Designing a minibinder against Transmembrane protein 256

Target sequence: MAAVVFRRVAGLSGALAVGLGAYGAHGFRRSDRDEYLKELFETANKYHFLHSLALLGVPHCRKPLLAGSLLTSGMVMFCGALYYQAVTGDPVFTRAAPFGGTMLIVGWAAMAL

Starting binder: NKEEISEDEKKLIDIIIKEIQKFEKELIKSLEKLIAKNGGNDPELKALAIIFKIFFNLAQSVLEEVKKQ

All structures here are computed, and every verdict on binding is a prediction from a modelled interface rather than a measurement.

Problem: What do the swaps E4W and S30V do to the starting binder?

Solution: The modelled interface deteriorates sharply. Glu4, in the binder's opening loop, has no steady partner, whereas Trp4 lies against target Pro64 and Leu65. In the first helix, Val30 meets target Tyr84 and Phe93 just as Ser30 does, though it has no hydroxyl. These contacts do not explain the drop, and the starting design remains the running best.

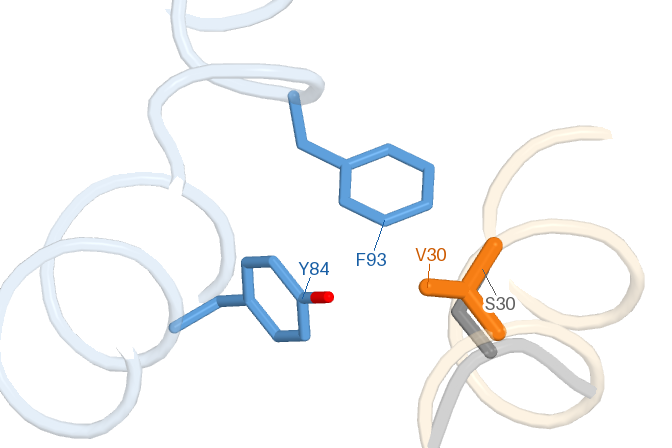
S30V beside target Tyr84 and Phe93, with the old side chain gray, the new one orange and target residues blue. Only one of the repeated predictions is pictured each time, with dashes for its possible hydrogen bonds; the text counts only contacts that most of the models share.

Problem: How does a mutant carrying K2R and E44V fare?

Solution: The modelled interaction gets weaker. Glu44, in the binder's second helix, hydrogen-bonds to target Tyr23, forms a salt bridge with Arg33 and packs against Val87. Valine can make neither polar bond and only grazes Tyr23 and Val87, a likely source of the loss. Binder Arg2 merely brushes the target around Arg62, where Lys2 has no lasting contact.

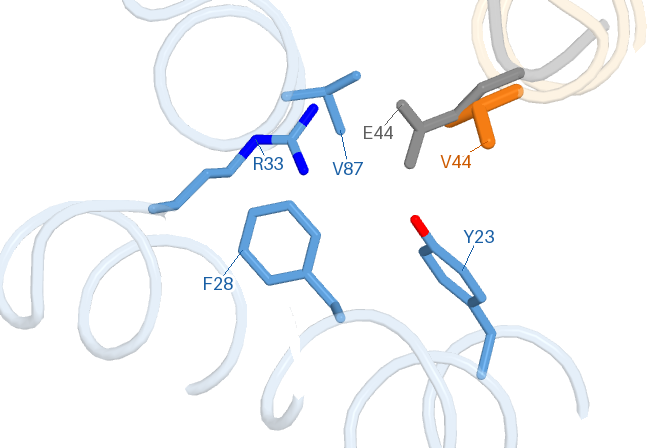
E44V with target Tyr23, Phe28, Arg33 and Val87.

Problem: What happens with N1S and L34K?

Solution: The modelled interface improves, and this mutant becomes the running best. Leu34, late in the binder's first helix, rests on target Thr88. Lysine keeps that contact and extends a positive charge to target Asp90, forming a salt bridge. Neither Asn1 nor Ser1 steadily touches the target, so the bridge is the likelier cause, although the swaps are not tested separately.

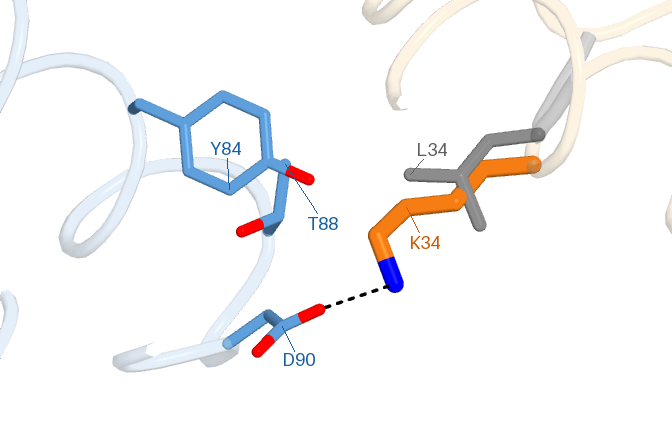
L34K with target Tyr84, Thr88 and Asp90.

Problem: What follows from adding F55M and S61A in the second helix?

Solution: The modelled interaction gets stronger, so both swaps join N1S and L34K in the running best. Binder Phe55 contacts target Leu16, His48, Met75, Val76 and Cys79. Met55 keeps His48 and Val76 and picks up Tyr83, and its flexible chain may fit more easily than a rigid ring. Binder Ala61, like the serine it replaces, hardly reaches the target, but alanine generally favors a helix. Binder Glu3 also gains contacts with target Lys63, Pro64 and Leu65, so the credit cannot be assigned to one change.

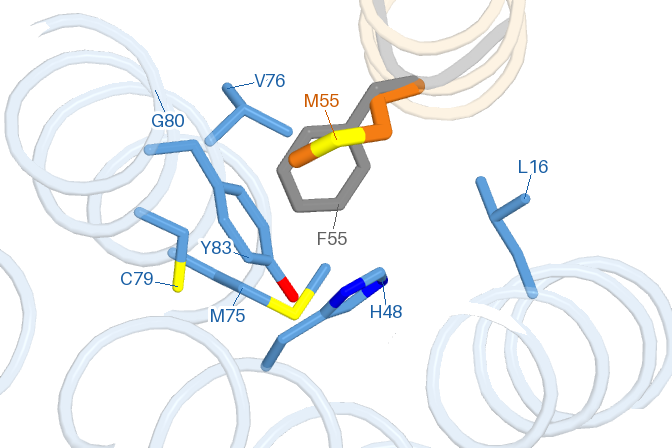
F55M among target Leu16, His48, Met75, Val76, Cys79 and Tyr83.

Problem: How do L31F and E44T compare with the running best?

Solution: The pair is predicted to be deleterious. Binder Phe31 retains leucine's contact with target Tyr84 and adds Val87. Binder Thr44, short and uncharged, leans on target Tyr23 but loses glutamate's hydrogen bond to it, the Arg33 salt bridge and the Val87 contact. Those losses plausibly outweigh the added packing.

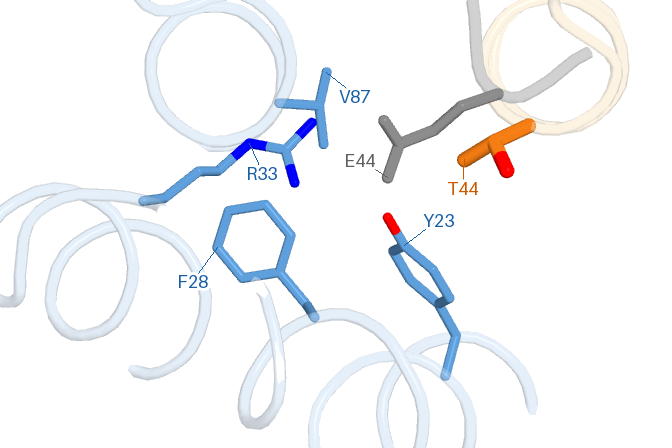
E44T with target Tyr23, Phe28, Arg33 and Val87.

Problem: What is the effect of I5L with L27A?

Solution: The modelled interface is about as good as before, and the running best stands. In the binder's opening loop, Leu5 trades isoleucine's contact with target Leu65 for Leu66, one greasy neighbor for another. In the first helix, Ala27 still touches target Phe93 but no longer reaches Tyr84, which other binder residues may cover well enough.

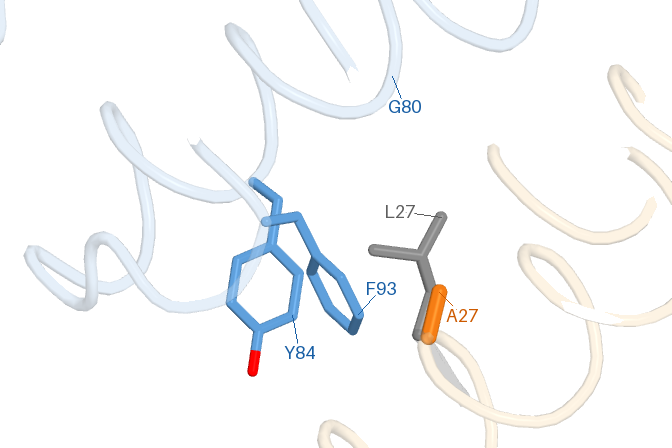
L27A with target Gly80, Tyr84 and Phe93.

Problem: And if L27A comes with I20T?

Solution: This mutant is predicted to be neutral. Ile20, midway along the binder's first helix, packs against target Ser73, Val76 and Met77. Threonine gives up Met77 but hydrogen-bonds to Ser73, which may compensate. Binder Ala27 again keeps Phe93 and loses Tyr84.

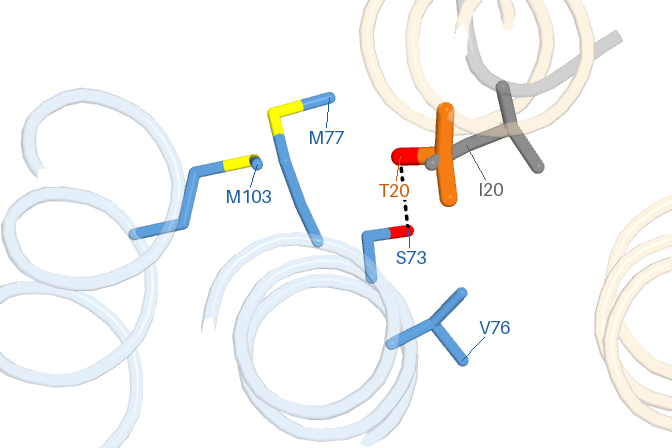
I20T with target Ser73, Val76, Met77 and Met103.

Problem: What does pairing I16V with L27A do?

Solution: The modelled interaction holds steady. Valine is one carbon smaller than binder Ile16 yet still reaches target Met103, so the extra bulk seems unnecessary. Binder Ala27 once more touches Phe93 alone.

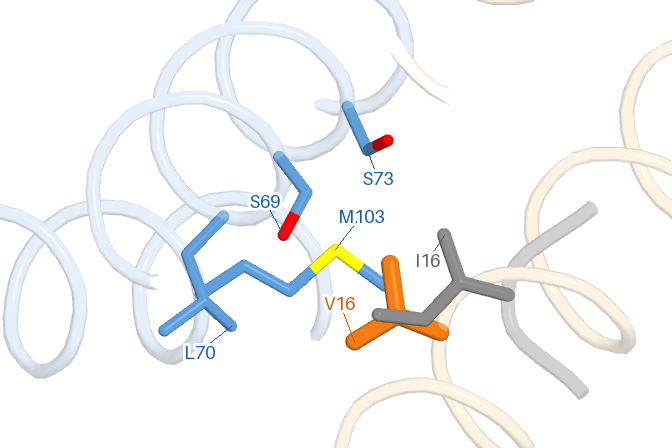
I16V with target Ser69, Leu70, Ser73 and Met103.

Problem: How does the binder respond to F23Y and V62Y?

Solution: The modelled interface neither improves nor deteriorates. Binder Phe23 sits among target Met77, Ala81, Phe93 and Ala96. Tyrosine keeps a ring against Met77 and Ala96 and hydrogen-bonds to the backbone of Met77 and Ala81, but loses Phe93. In the second helix, Tyr62 keeps valine's contacts with target Phe6, Val9 and Thr72 and adds Leu55 and Gly68. Losses elsewhere, including the salt bridge from binder Glu9 to target Lys63, may offset the gains.

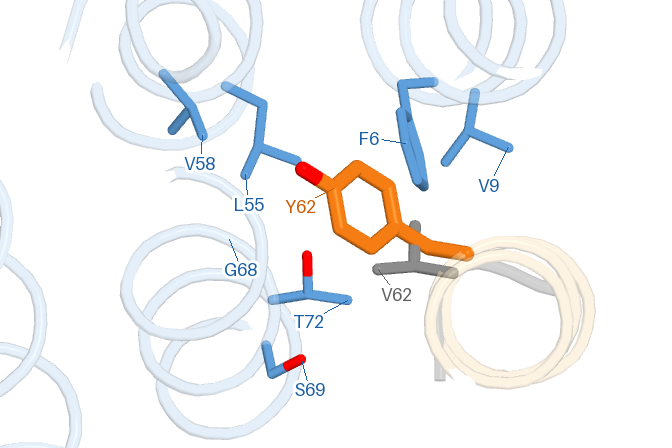
V62Y with target Phe6, Val9, Leu55, Gly68 and Thr72.

Problem: What comes of K34L and E44D?

Solution: The modelled interface deteriorates. Returning binder position 34 to leucine removes the salt bridge to target Asp90. Binder Asp44 preserves the bonds to target Tyr23 and Arg33 but, being shorter than glutamate, misses Val87. Either loss could contribute.

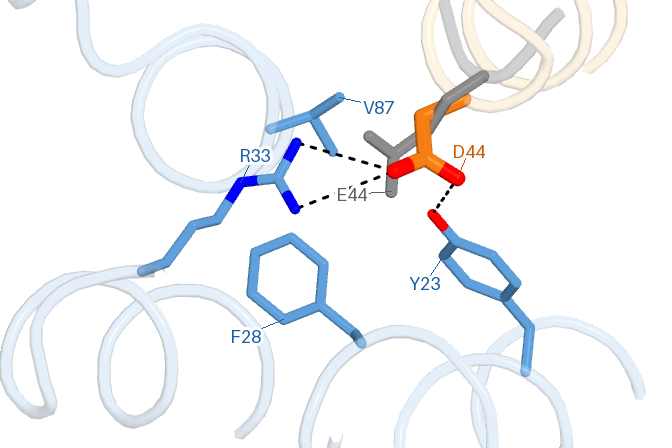
E44D with target Tyr23, Phe28, Arg33 and Val87.

Problem: Where does L27A with L58M leave the design?

Solution: The swaps are predicted to be neutral. In the binder's second helix, Met58 covers the same target residues as leucine, Val9, Leu12 and Ser13, as suits a hydrophobic side chain of similar size. Binder Ala27 again loses Tyr84 with no evident penalty.

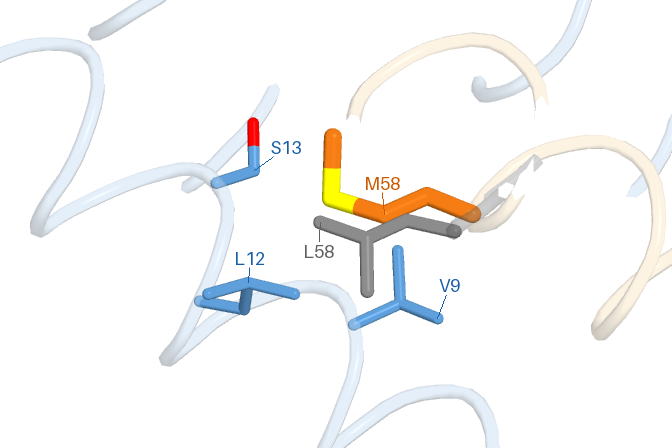
L58M against target Val9, Leu12 and Ser13.

Problem: What about E9D together with F52L?

Solution: The modelled interaction is essentially unchanged. Asp9, early in the binder's first helix, maintains glutamate's salt bridge to target Lys63 and also touches Leu66. Binder Phe52 packs against target Gly80, Tyr83 and Tyr84, whereas leucine only skims Gly80. Binder Leu48 now meets Tyr83, perhaps making up some of the difference.

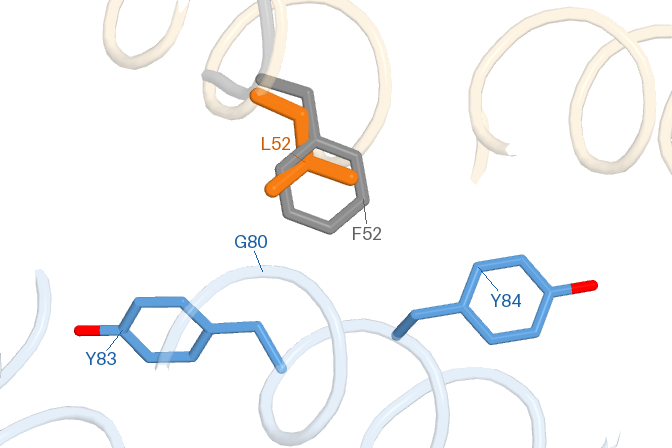
F52L with target Gly80, Tyr83 and Tyr84.

Problem: How does the mutant with E3D and F56A perform?

Solution: The modelled interface stays about level. Binder Glu3 forms a salt bridge with target Lys63 and hydrogen bonds to the backbone of Leu65 and Leu66, while the shorter Asp3 retains only a contact with Pro64. Binder Ala56 loses phenylalanine's contact with target Val76. Neither the loop's bonds nor this ring appears essential.

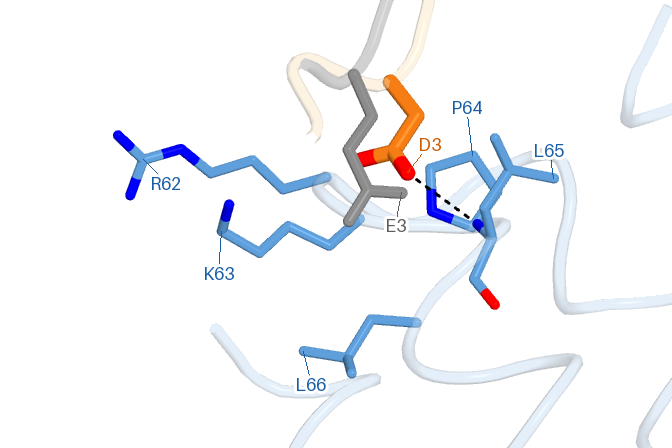
E3D beside target Arg62, Lys63, Pro64, Leu65 and Leu66.

Problem: What results from F56W and V66H?

Solution: Little changes in the modelled interaction. Despite its size, binder Trp56 makes no stable contact with the target, giving up Val76 as alanine does. Near the end of the second helix, His66 only brushes target Leu65, on which valine packs. Both positions seem peripheral.

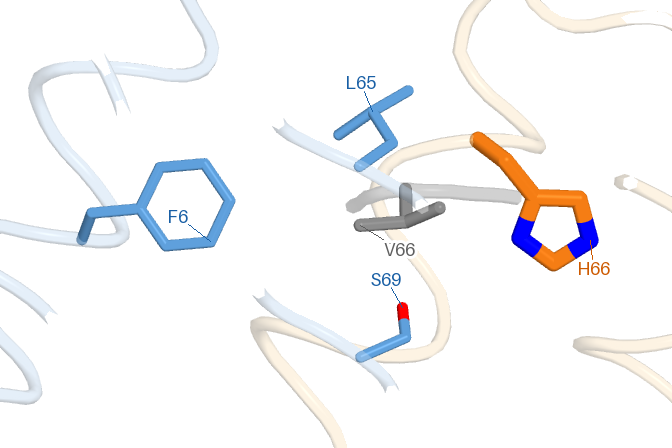
V66H with target Phe6, Leu65 and Ser69.

Problem: What do I20Y and F23Q do in the first helix?

Solution: The modelled interaction gets much weaker. Binder Tyr20 keeps isoleucine's neighbors, target Ser73, Val76 and Met77, and adds a hydrogen bond to the Ser73 backbone. Polar Gln23, however, abandons target Met77, Ala81 and Ala96 and scarcely reaches Phe93. Since tyrosine is tolerated at position 23, losing the ring is the probable cause, though the bulk of Tyr20 may contribute.

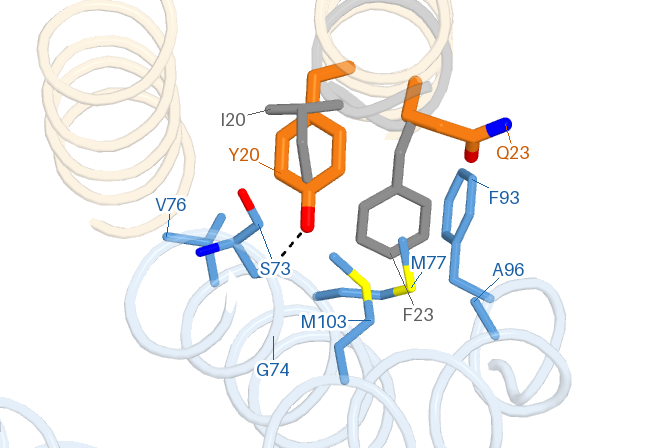
I20Y and F23Q with target Ser73, Val76, Met77, Phe93 and Ala96.

Problem: How do L31Q and E44D turn out?

Solution: They are predicted to be deleterious. Binder Gln31 loses most of leucine's packing on target Tyr84. Binder Asp44 again bonds to target Tyr23 and Arg33 without reaching Val87. Every replacement of Glu44 loosens that Val87 contact and fares worse, suggesting that length matters as well as charge, although each comes with a second swap.

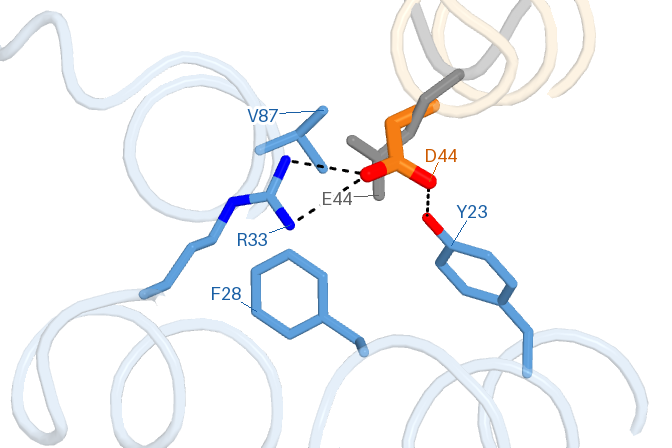
E44D with target Tyr23, Phe28, Arg33 and Val87.

Problem: What happens when I16V and L58M are combined?

Solution: The modelled interface is comparable to that of the running best. Binder Val16 still meets target Met103, and binder Met58 still covers target Val9, Leu12 and Ser13. These conservative swaps preserve the hydrophobic packing with no predicted gain.

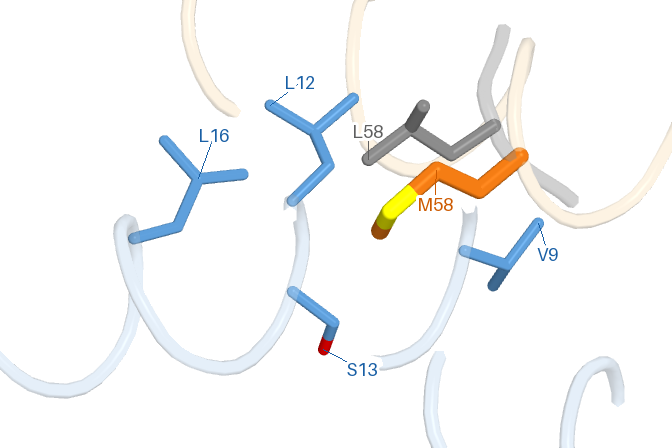
L58M with target Val9, Leu12, Ser13 and Leu16.

The best design overall carries N1S, L34K, F55M and S61A. Its interface is confidently modelled and predicted to be far better than that of the starting binder.

Final binder: SKEEISEDEKKLIDIIIKEIQKFEKELIKSLEKKIAKNGGNDPELKALAIIFKIMFNLAQAVLEEVKKQ

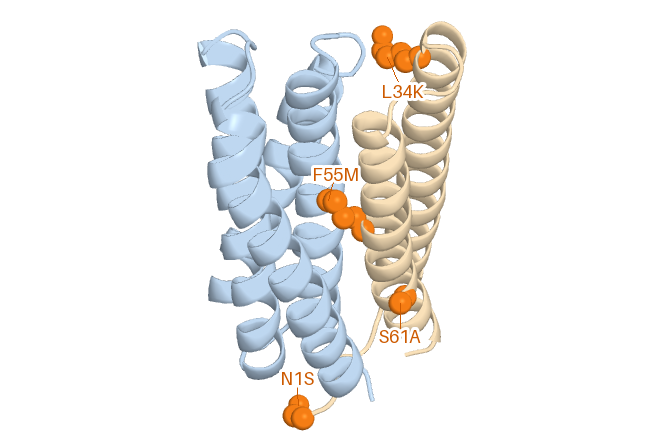
The final complex, with the target pale blue, the binder pale orange and the side chains changed from the start as orange spheres.

For this target, the predictions favor two helices presenting a hydrophobic face, with charged residues placed to meet opposite charges. They favor an aromatic ring at binder position 23 against target Met77 and Ala96, glutamate at 44 to span target Tyr23, Arg33 and Val87, and lysine at 34 beside target Asp90. Methionine at binder position 55, against target His48, Val76 and Tyr83, is favored in combination with alanine at 61.

Medium hydrophobic side chains suit binder positions 16 and 58, isoleucine or threonine suits 20, and either acidic residue suits 9. Binder positions 3, 27, 52, 56, 62 and 66 tolerate the swaps tried. On the evidence of paired swaps, the predictions argue against shortening or neutralizing Glu44, against glutamine in the greasy sites at 23 and 31, and against combining Trp4 with Val30. Extra contacts alone do not ensure a better modelled interface.